Editing a minibinder against a bacterial HIT family protein

The starting design is a 68-residue minibinder that lays its first helix across a bacterial HIT family protein, with some support from the far end of its own chain. Nothing here was measured: the structures and the outcomes are all computed predictions.

Target sequence: MNCIFCNIDEKRIIAENDGAFAFYDGFPVSQGHILVIPKKHFSNYFEADQQTKDELWKLIDECKEIVDKKLNPDGYNIGINCGEAAGQTVMHLHIHLIPRYKGDIENPRGGVRGVIPDKRIY

Starting binder sequence: LKKEKFSHFGSSKNISDLYFMVNLVLFLLRNGKGKAAVDELFREYGVSKKDQKRVMALVKEFMKEYPQ

In silico complex, binder last:
């Protein structure tokens, strides 16, 4: 099994707790874009046990504090791609924490509706 | 707040700051910005020439791993 998130270089880890690691995305969509992943290998969010889910969300909150201090963003999107049909390409559960800044796109209306690009703005 | 962030970076001894800078540079480059934007970023954060080389080496490795 060759899971790239199972073998994250420890130097990349910016925060962790008992059940999760966090690191900056190597393909960031915004400044400070972070991935939060479980230490155990789960392919998607709905397969993870509740303790793992609790650890993931706790670490998301810690990462938000880190990014607030470093970059002071104006908002966030949080997202999870569950399954190939939703665009998942790495089959190790990862939560995107995406900082947002006023003016980073012309019209941000719709937010996560943008997973279907033609339906973001309504 | 931005000036405080500016004064906190530039040390080669802080690995977390290194990968923070890598993330910022990757975002600029993947969004079509060039050397001038990267140089401005390094100036704003007070990144030493030594640390700039370390950041760019890591950026180059990430660009290979995740091609466009």
């Amino acid at each position: 099994m060759n899971c790239i998130f199972c073998n994250i270089d420890e130097k990349r880890i910016i925060a962790e707790n008992d059940g999760a690691f966090a690191f900056y995305d190597g393909f960031p969509v915004s400044q400070g874009h972070i991935l939060v992943i479980p230490k155990k290998h789960f392919s998607n969010y709905f397969e993870a046990d509740q303790q793992t889910k609790d650890e993931l969300w706790k670490l998301i909150d810690e990462c938000k504090e880190i990014v607030d201090k470093k970059l002071n963003p104006d908002g966030y999107n949080i997202g999870i791609n569950c399954g190939e049909a939703a665009g998942q390409t790495v089959m190790h559960l990862h939560i995107h924490l995406i900082p947002r800044y006023k003016g980073d796109i012309e019209n941000p209306r719709g937010g996560v509706r943008g997973v279907i690009p033609d339906k973001r703005i309504y | 707040l931005k000036k405080e962030k500016f004064s906190h970076f530039g040390s080669s001894k802080n690995i977390s700051d290194l990968y923070f800078m890598v993330n910022l540079v990757l975002f600029l480059l993947r969004n079509g910005k060039g050397k001038a934007a990267v140089d401005e970023l390094f100036r704003e954060y007070g990144v030493s020439k030594k640390d700039q080389k370390r950041v760019m080496a890591l950026v180059k490795e990430f660009m290979k791993e995740y091609p466009q």

Early in the first helix, binder I15 rests on target K11, and binder Y19 on target K11 and R12. Binder D17 forms a salt bridge with target K70, while binder F20 sits against target Y24, K70 and L71. Binder N23 touches target Y24 and P28 and hydrogen bonds to the backbone of target G32 and H33, and binder L24 meets target Q31 and L71.

The helix then follows a target loop. Binder L26 lies on target G26 and P28, binder F27 covers target P28 through Q31, and binder R30 hydrogen bonds to the backbone of target G26 while leaning on the target's own F27. From the third helix, binder F62 reaches target R12 and G26, and in the tail binder Y66 touches target G26 and F27. Each mutant is compared with the working design, the best so far, which at first is this starting design.

1. Q: What does R30->Y do in the binder's first helix? A: Predicted binding stays about the same, and the edit is not kept. Arginine's hydrogen bond to the backbone of target G26 goes, but the tyrosine ring lies against target F27 and P28, and binder N23 gains a hydrogen bond to the backbone of target D25. The gains and the loss may roughly cancel.

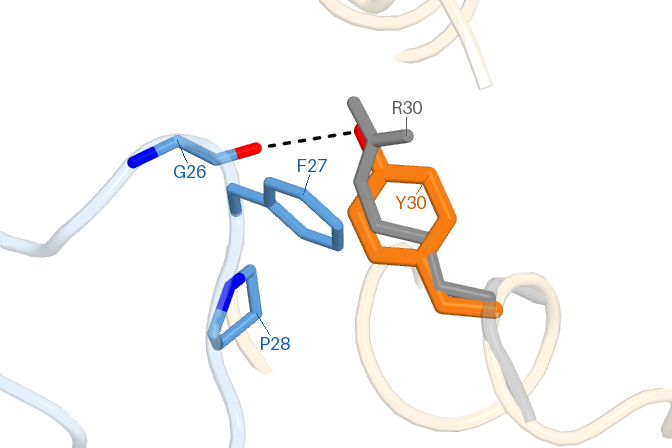
Binder edit R30->Y near target G26, F27 and P28, with the old side chain gray, the new one orange and target residues blue. Here and below, any dashes link polar atoms that lie close in one sampled model; some don't hold up in repeat predictions, and the text doesn't count them.

2. Q: How does the binder fare with K5->Q, L24->F and F62->L together? A: This mutant underperforms badly in silico and is dropped. Binder K5, in a loop, has no steady contact to lose, whereas L24 touches target Q31 and L71, and F62 touches target R12 and G26. The mutant cannot be placed reliably on the target. Added bulk at 24 or the lost ring at 62 could matter, but the effects cannot be separated.

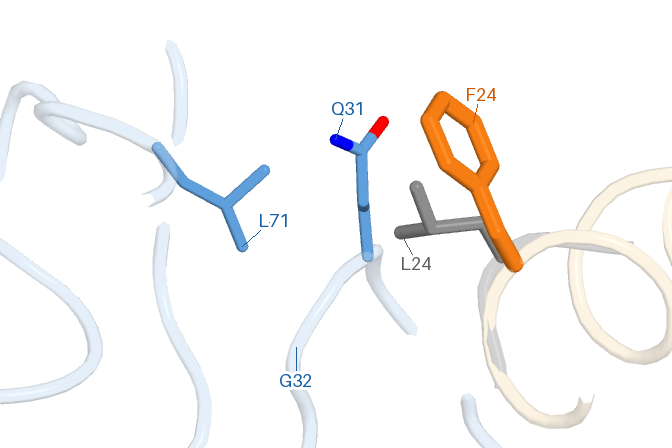
Binder edit L24->F with target Q31, G32 and L71.

3. Q: What follows from F20->H in the binder's first helix? A: It is predicted to weaken binding greatly, so phenylalanine stays. The original ring nestles against target Y24, K70 and L71, and with histidine no dependable bound arrangement emerges. A smaller, more polar ring probably suits this patch poorly, since an aromatic ring, a leucine and the carbon stem of a lysine offer mostly nonpolar surface.

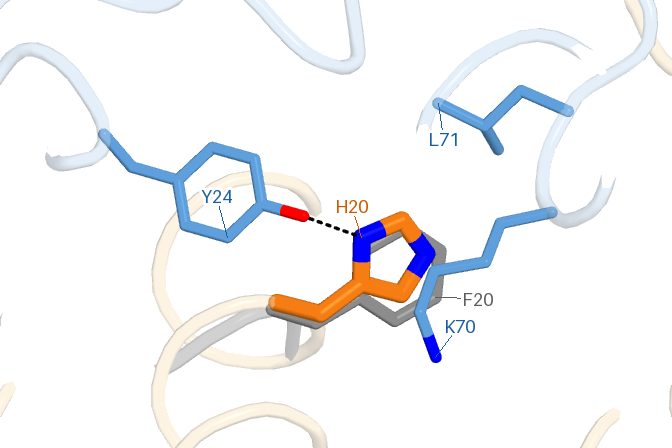
Binder edit F20->H with target Y24, K70 and L71.

4. Q: What about S16->V, one turn earlier in that helix? A: Expected affinity hardly changes, and serine remains. Serine only grazes target I14 and Y24, while valine makes a proper contact with I14. Two nonpolar side chains are a sensible pairing, but this one apparently adds too little to matter.

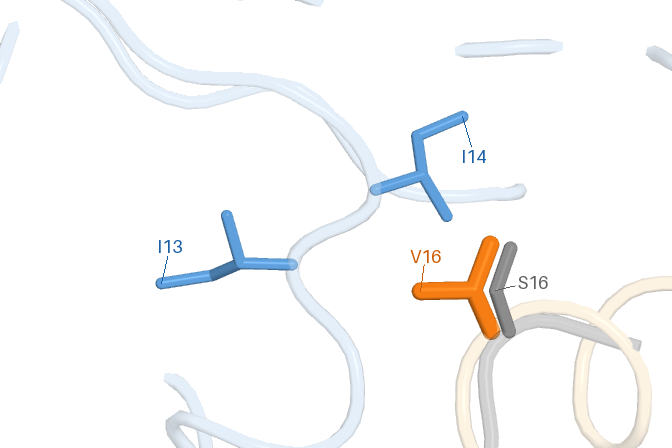
Binder edit S16->V with target I13 and I14.

5. Q: What happens when L24->G removes a binder side chain? A: The mutant performs about as well in silico, and the working design stands. Leucine rests on target Q31 and L71, whereas glycine just brushes Q31, and binder N23 picks up a hydrogen bond to the backbone of target D25. Either the leucine contributes little or the new bond offsets its loss.

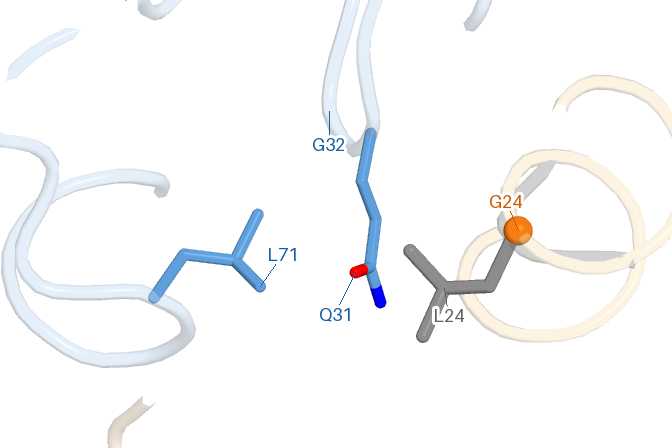
Binder edit L24->G with target Q31, G32 and L71.

6. Q: What comes of combining F20->Y, F27->R and R30->L in the binder's first helix? A: The set is expected to reduce affinity sharply and is discarded. The original residues span the patch around target Y24 and the target loop from G26 to Q31, and their replacements yield no trustworthy model of the complex. The histidine result makes binder position 20 a suspect, though any of the three edits could contribute.

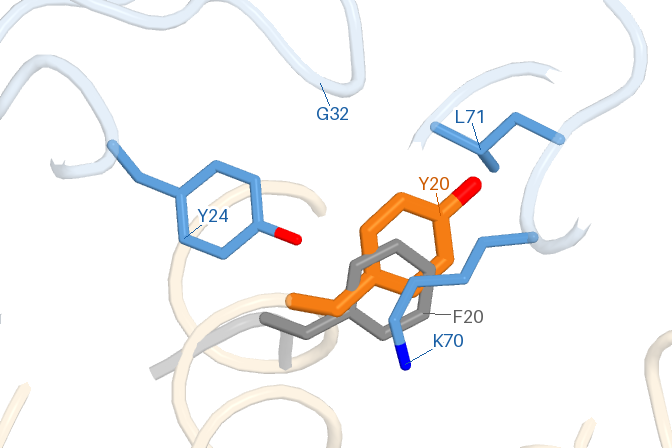
Binder edit F20->Y, with the mutant laid onto the earlier design's pose, beside target Y24, G32, K70 and L71.

7. Q: How does the binder respond to L26->E in its first helix? A: The edit is predicted to impair binding severely, and leucine is retained. Leucine lies over target G26 and P28, while the glutamate mutant has no clear placement. Glycine and proline offer no charged partner, so the likely problem is the cost of taking a carboxylate out of water to cover them.

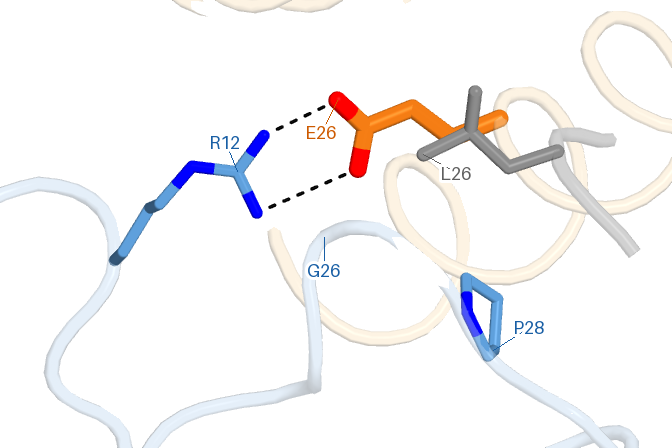
Binder edit L26->E with target R12, G26 and P28.

8. Q: Back at binder position 24, what does L24->W do? A: It underperforms in silico and is left behind. Leucine's contacts with target Q31 and L71 give way to a complex too uncertain to interpret. Since glycine is tolerated here and tryptophan is not, limited room is a reasonable inference, one also consistent with the mutant containing L24->F.

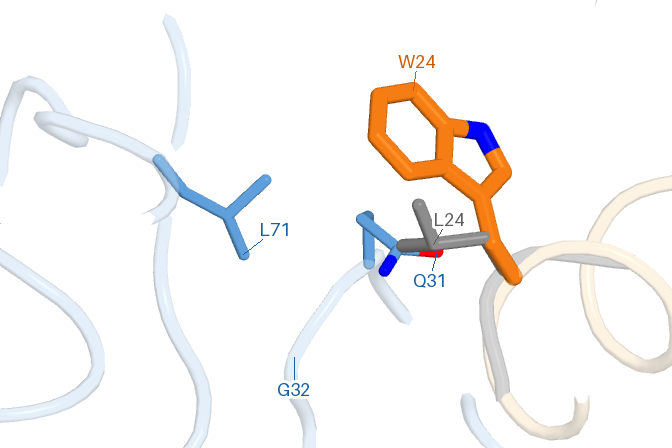
Binder edit L24->W with target Q31, G32 and L71.

9. Q: Suppose the binder takes F9->Y, F20->P and F27->I at once? A: Binding is predicted to weaken greatly, and none of the edits is kept. Binder F9, in a loop, has no lasting target contact, but binder F20 and F27 both lie in the interface, and the mutant finds no convincing position. Proline removes the ring that meets target Y24, K70 and L71 and tends to disrupt helices, which makes it a plausible but unproven cause.

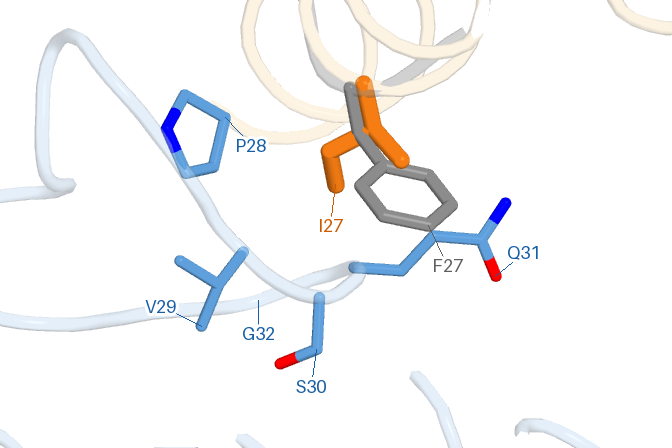
Binder edit F27->I, with the mutant laid onto the earlier design's pose, beside target P28, V29, S30, Q31 and G32.

10. Q: What is the effect of L1->K at the start of the binder? A: Predicted affinity is essentially unchanged, so the edit is not adopted. Leucine only skims target N72, and lysine holds no steady contact. This end of the chain seems to have little part in the interface.

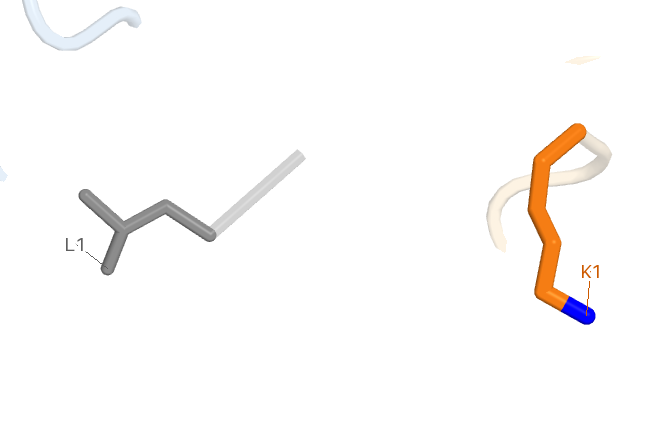
Binder edit L1->K, with the old binder laid onto the new pose and no target residue close enough to draw.

11. Q: What does F27->T do in the binder's first helix? A: It is predicted to strengthen binding, and this mutant becomes the working design. Phenylalanine spreads across target P28, V29, S30 and Q31. Threonine touches only S30 and Q31, but it hydrogen bonds to the backbone of S30. Binder R30 also settles against target P28, moving its hydrogen bond from the backbone of target G26 to that of P28. Loops often leave backbone groups available, so a small polar partner may serve better here than broad nonpolar cover.

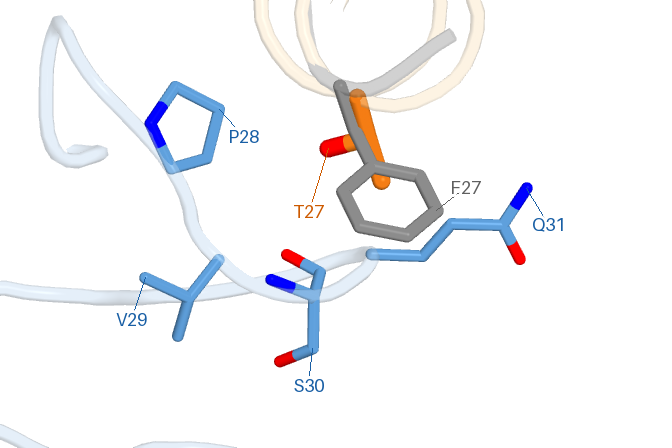
Binder edit F27->T with target P28, V29, S30 and Q31.

12. Q: With binder T27 in place, what do R30->Y, K49->P and Y66->K do together? A: The mutant outperforms the working design in silico, and all three edits are carried forward. Binder Y30 keeps arginine's contacts with target F27 and P28 but loses the hydrogen bond to the P28 backbone. Position 49, in the binder's third helix, has no steady target contact before or after. Binder K66 touches target F27 without tyrosine's contact to G26. A ring at 30 may suit its phenylalanine and proline neighbors, but the contacts do not explain the gain. R30->Y alone is neutral in the starting design, and no single edit can take the credit.

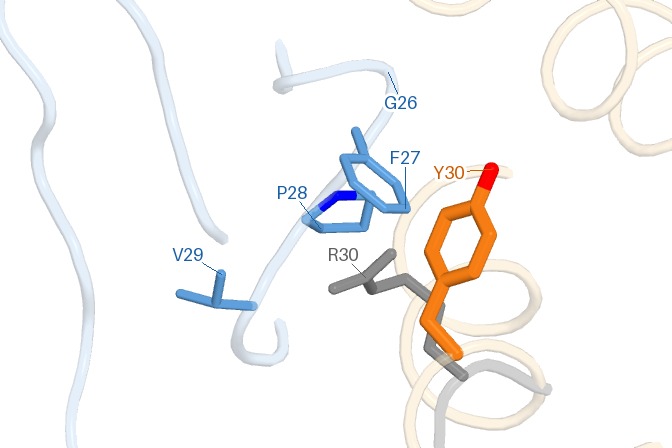
Binder edit R30->Y with target G26, F27, P28 and V29.

13. Q: How does F20->W play out in the binder's first helix? A: It is expected to reduce affinity greatly, and phenylalanine stays. Tryptophan touches the same target residues, Y24, K70 and L71, while binder K66 loses its contact with target F27. Perhaps the larger ring shifts how the binder sits, although the contacts hardly account for so large a drop. Together with the histidine result, this suggests a site sensitive to both size and polarity.

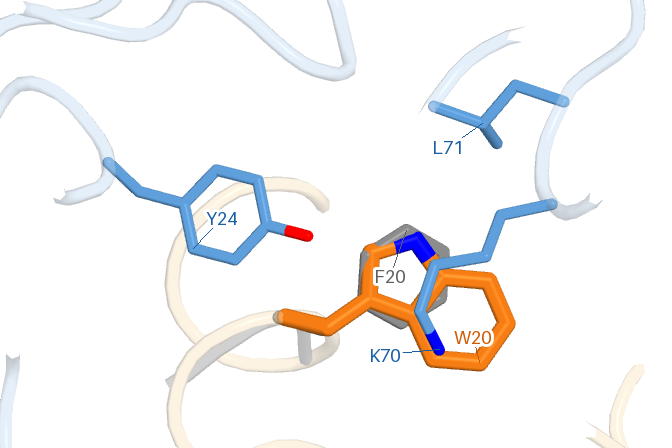
Binder edit F20->W with target Y24, K70 and L71.

14. Q: And I15->W, early in the same helix? A: This edit is expected to enhance affinity and joins the working design. By this stage isoleucine makes only glancing contact with target K11, whereas tryptophan lies against it. A broad indole ring can cover a lysine's carbon chain and interact favorably with its positive charge, either of which could explain the gain.

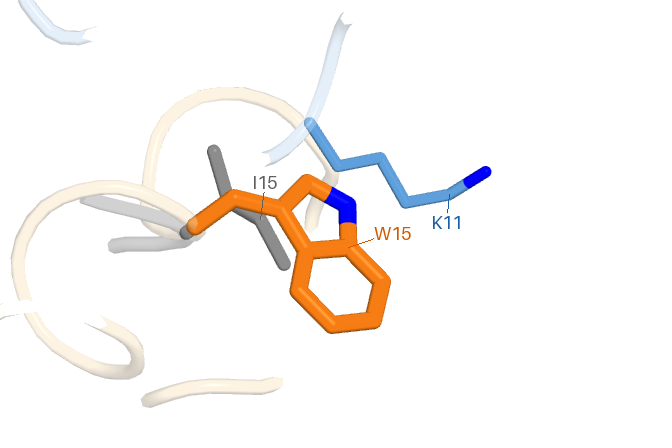
Binder edit I15->W with target K11.

15. Q: What changes with H8->K in the binder's opening loop? A: The mutant is about level with the working design in silico, and histidine remains. Neither side chain makes a steady target contact, which probably explains the indifference.

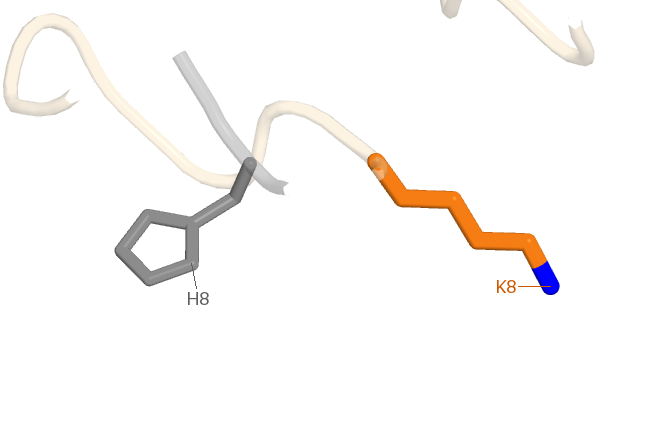
Binder edit H8->K, with the old binder laid onto the new pose and no target residue close enough to draw.

16. Q: What does reversing a charge with K2->E do in that loop? A: Predicted binding is much the same, and lysine stays. Lysine lightly brushes target K70 and L71, and glutamate keeps no stable contact. Although its charge is opposite to that of target K70, no lasting salt bridge appears, possibly because the chain end is mobile.

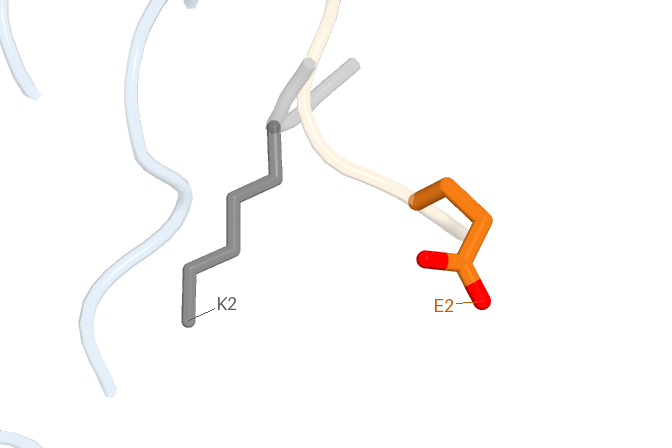
Binder edit K2->E, with the old binder laid onto the new pose and no target residue close enough to draw.

17. Q: What results from L26->I in the binder's first helix? A: It is predicted to impair binding, so leucine is kept. Leucine reaches both target G26 and P28, while isoleucine reaches only P28. Isoleucine branches closer to the backbone, which may cost it that reach. The loss is milder than with glutamate, suggesting that nonpolar character helps here and that shape matters too.

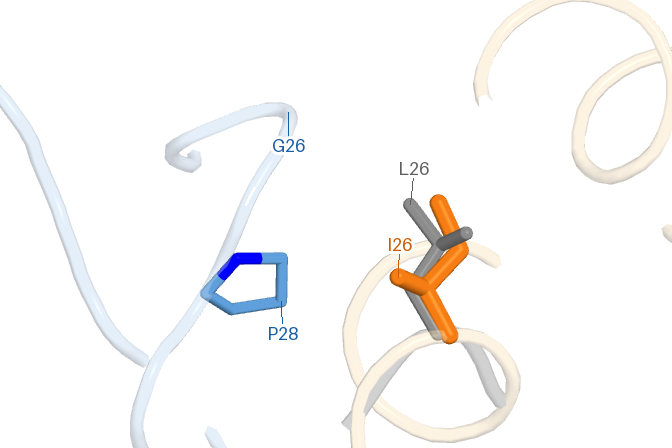
Binder edit L26->I with target G26 and P28.

The best design overall carries I15->W, F27->T, R30->Y, K49->P and Y66->K. It far outperforms the starting design in silico, and its interface is predicted with confidence.

Final binder sequence: LKKEKFSHFGSSKNWSDLYFMVNLVLTLLYNGKGKAAVDELFREYGVSPKDQKRVMALVKEFMKEKPQ

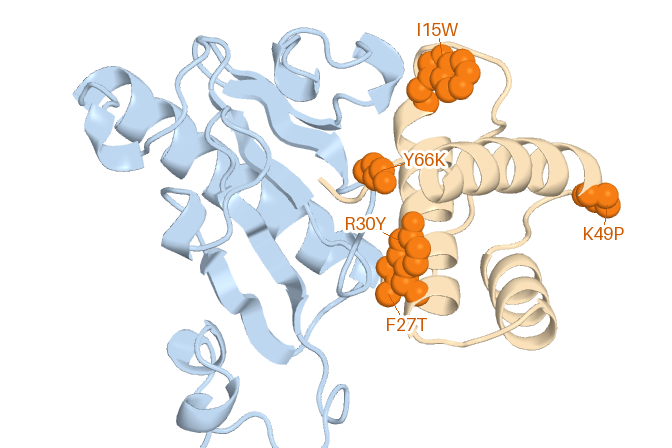
The whole final complex, with the target pale blue, the binder pale orange and the side chains that differ from the start as orange spheres.

What does this target want from a binder? The predictions favor a helix with phenylalanine at 20 against target Y24, K70 and L71, and leucine at 26 over target G26 and P28. They also favor tryptophan at 15 beside target K11, and a small hydrogen bonding side chain, threonine, at 27 facing the backbone of target S30. Tyrosine at 30 fits against target F27 and P28, though its benefit is seen only in a group of edits.

Binder D17 keeps its salt bridge to target K70, and binder N23 its hydrogen bonds to the backbone of target G32 and H33. Binder Y19 and F62 both meet target R12, and in the final model the tail touches target F27 through binder P67. None of these positions is tested alone.

The predictions argue against histidine or tryptophan at binder position 20, glutamate or isoleucine at 26, and a very bulky side chain at 24. Single edits in the binder's opening loop make little predicted difference.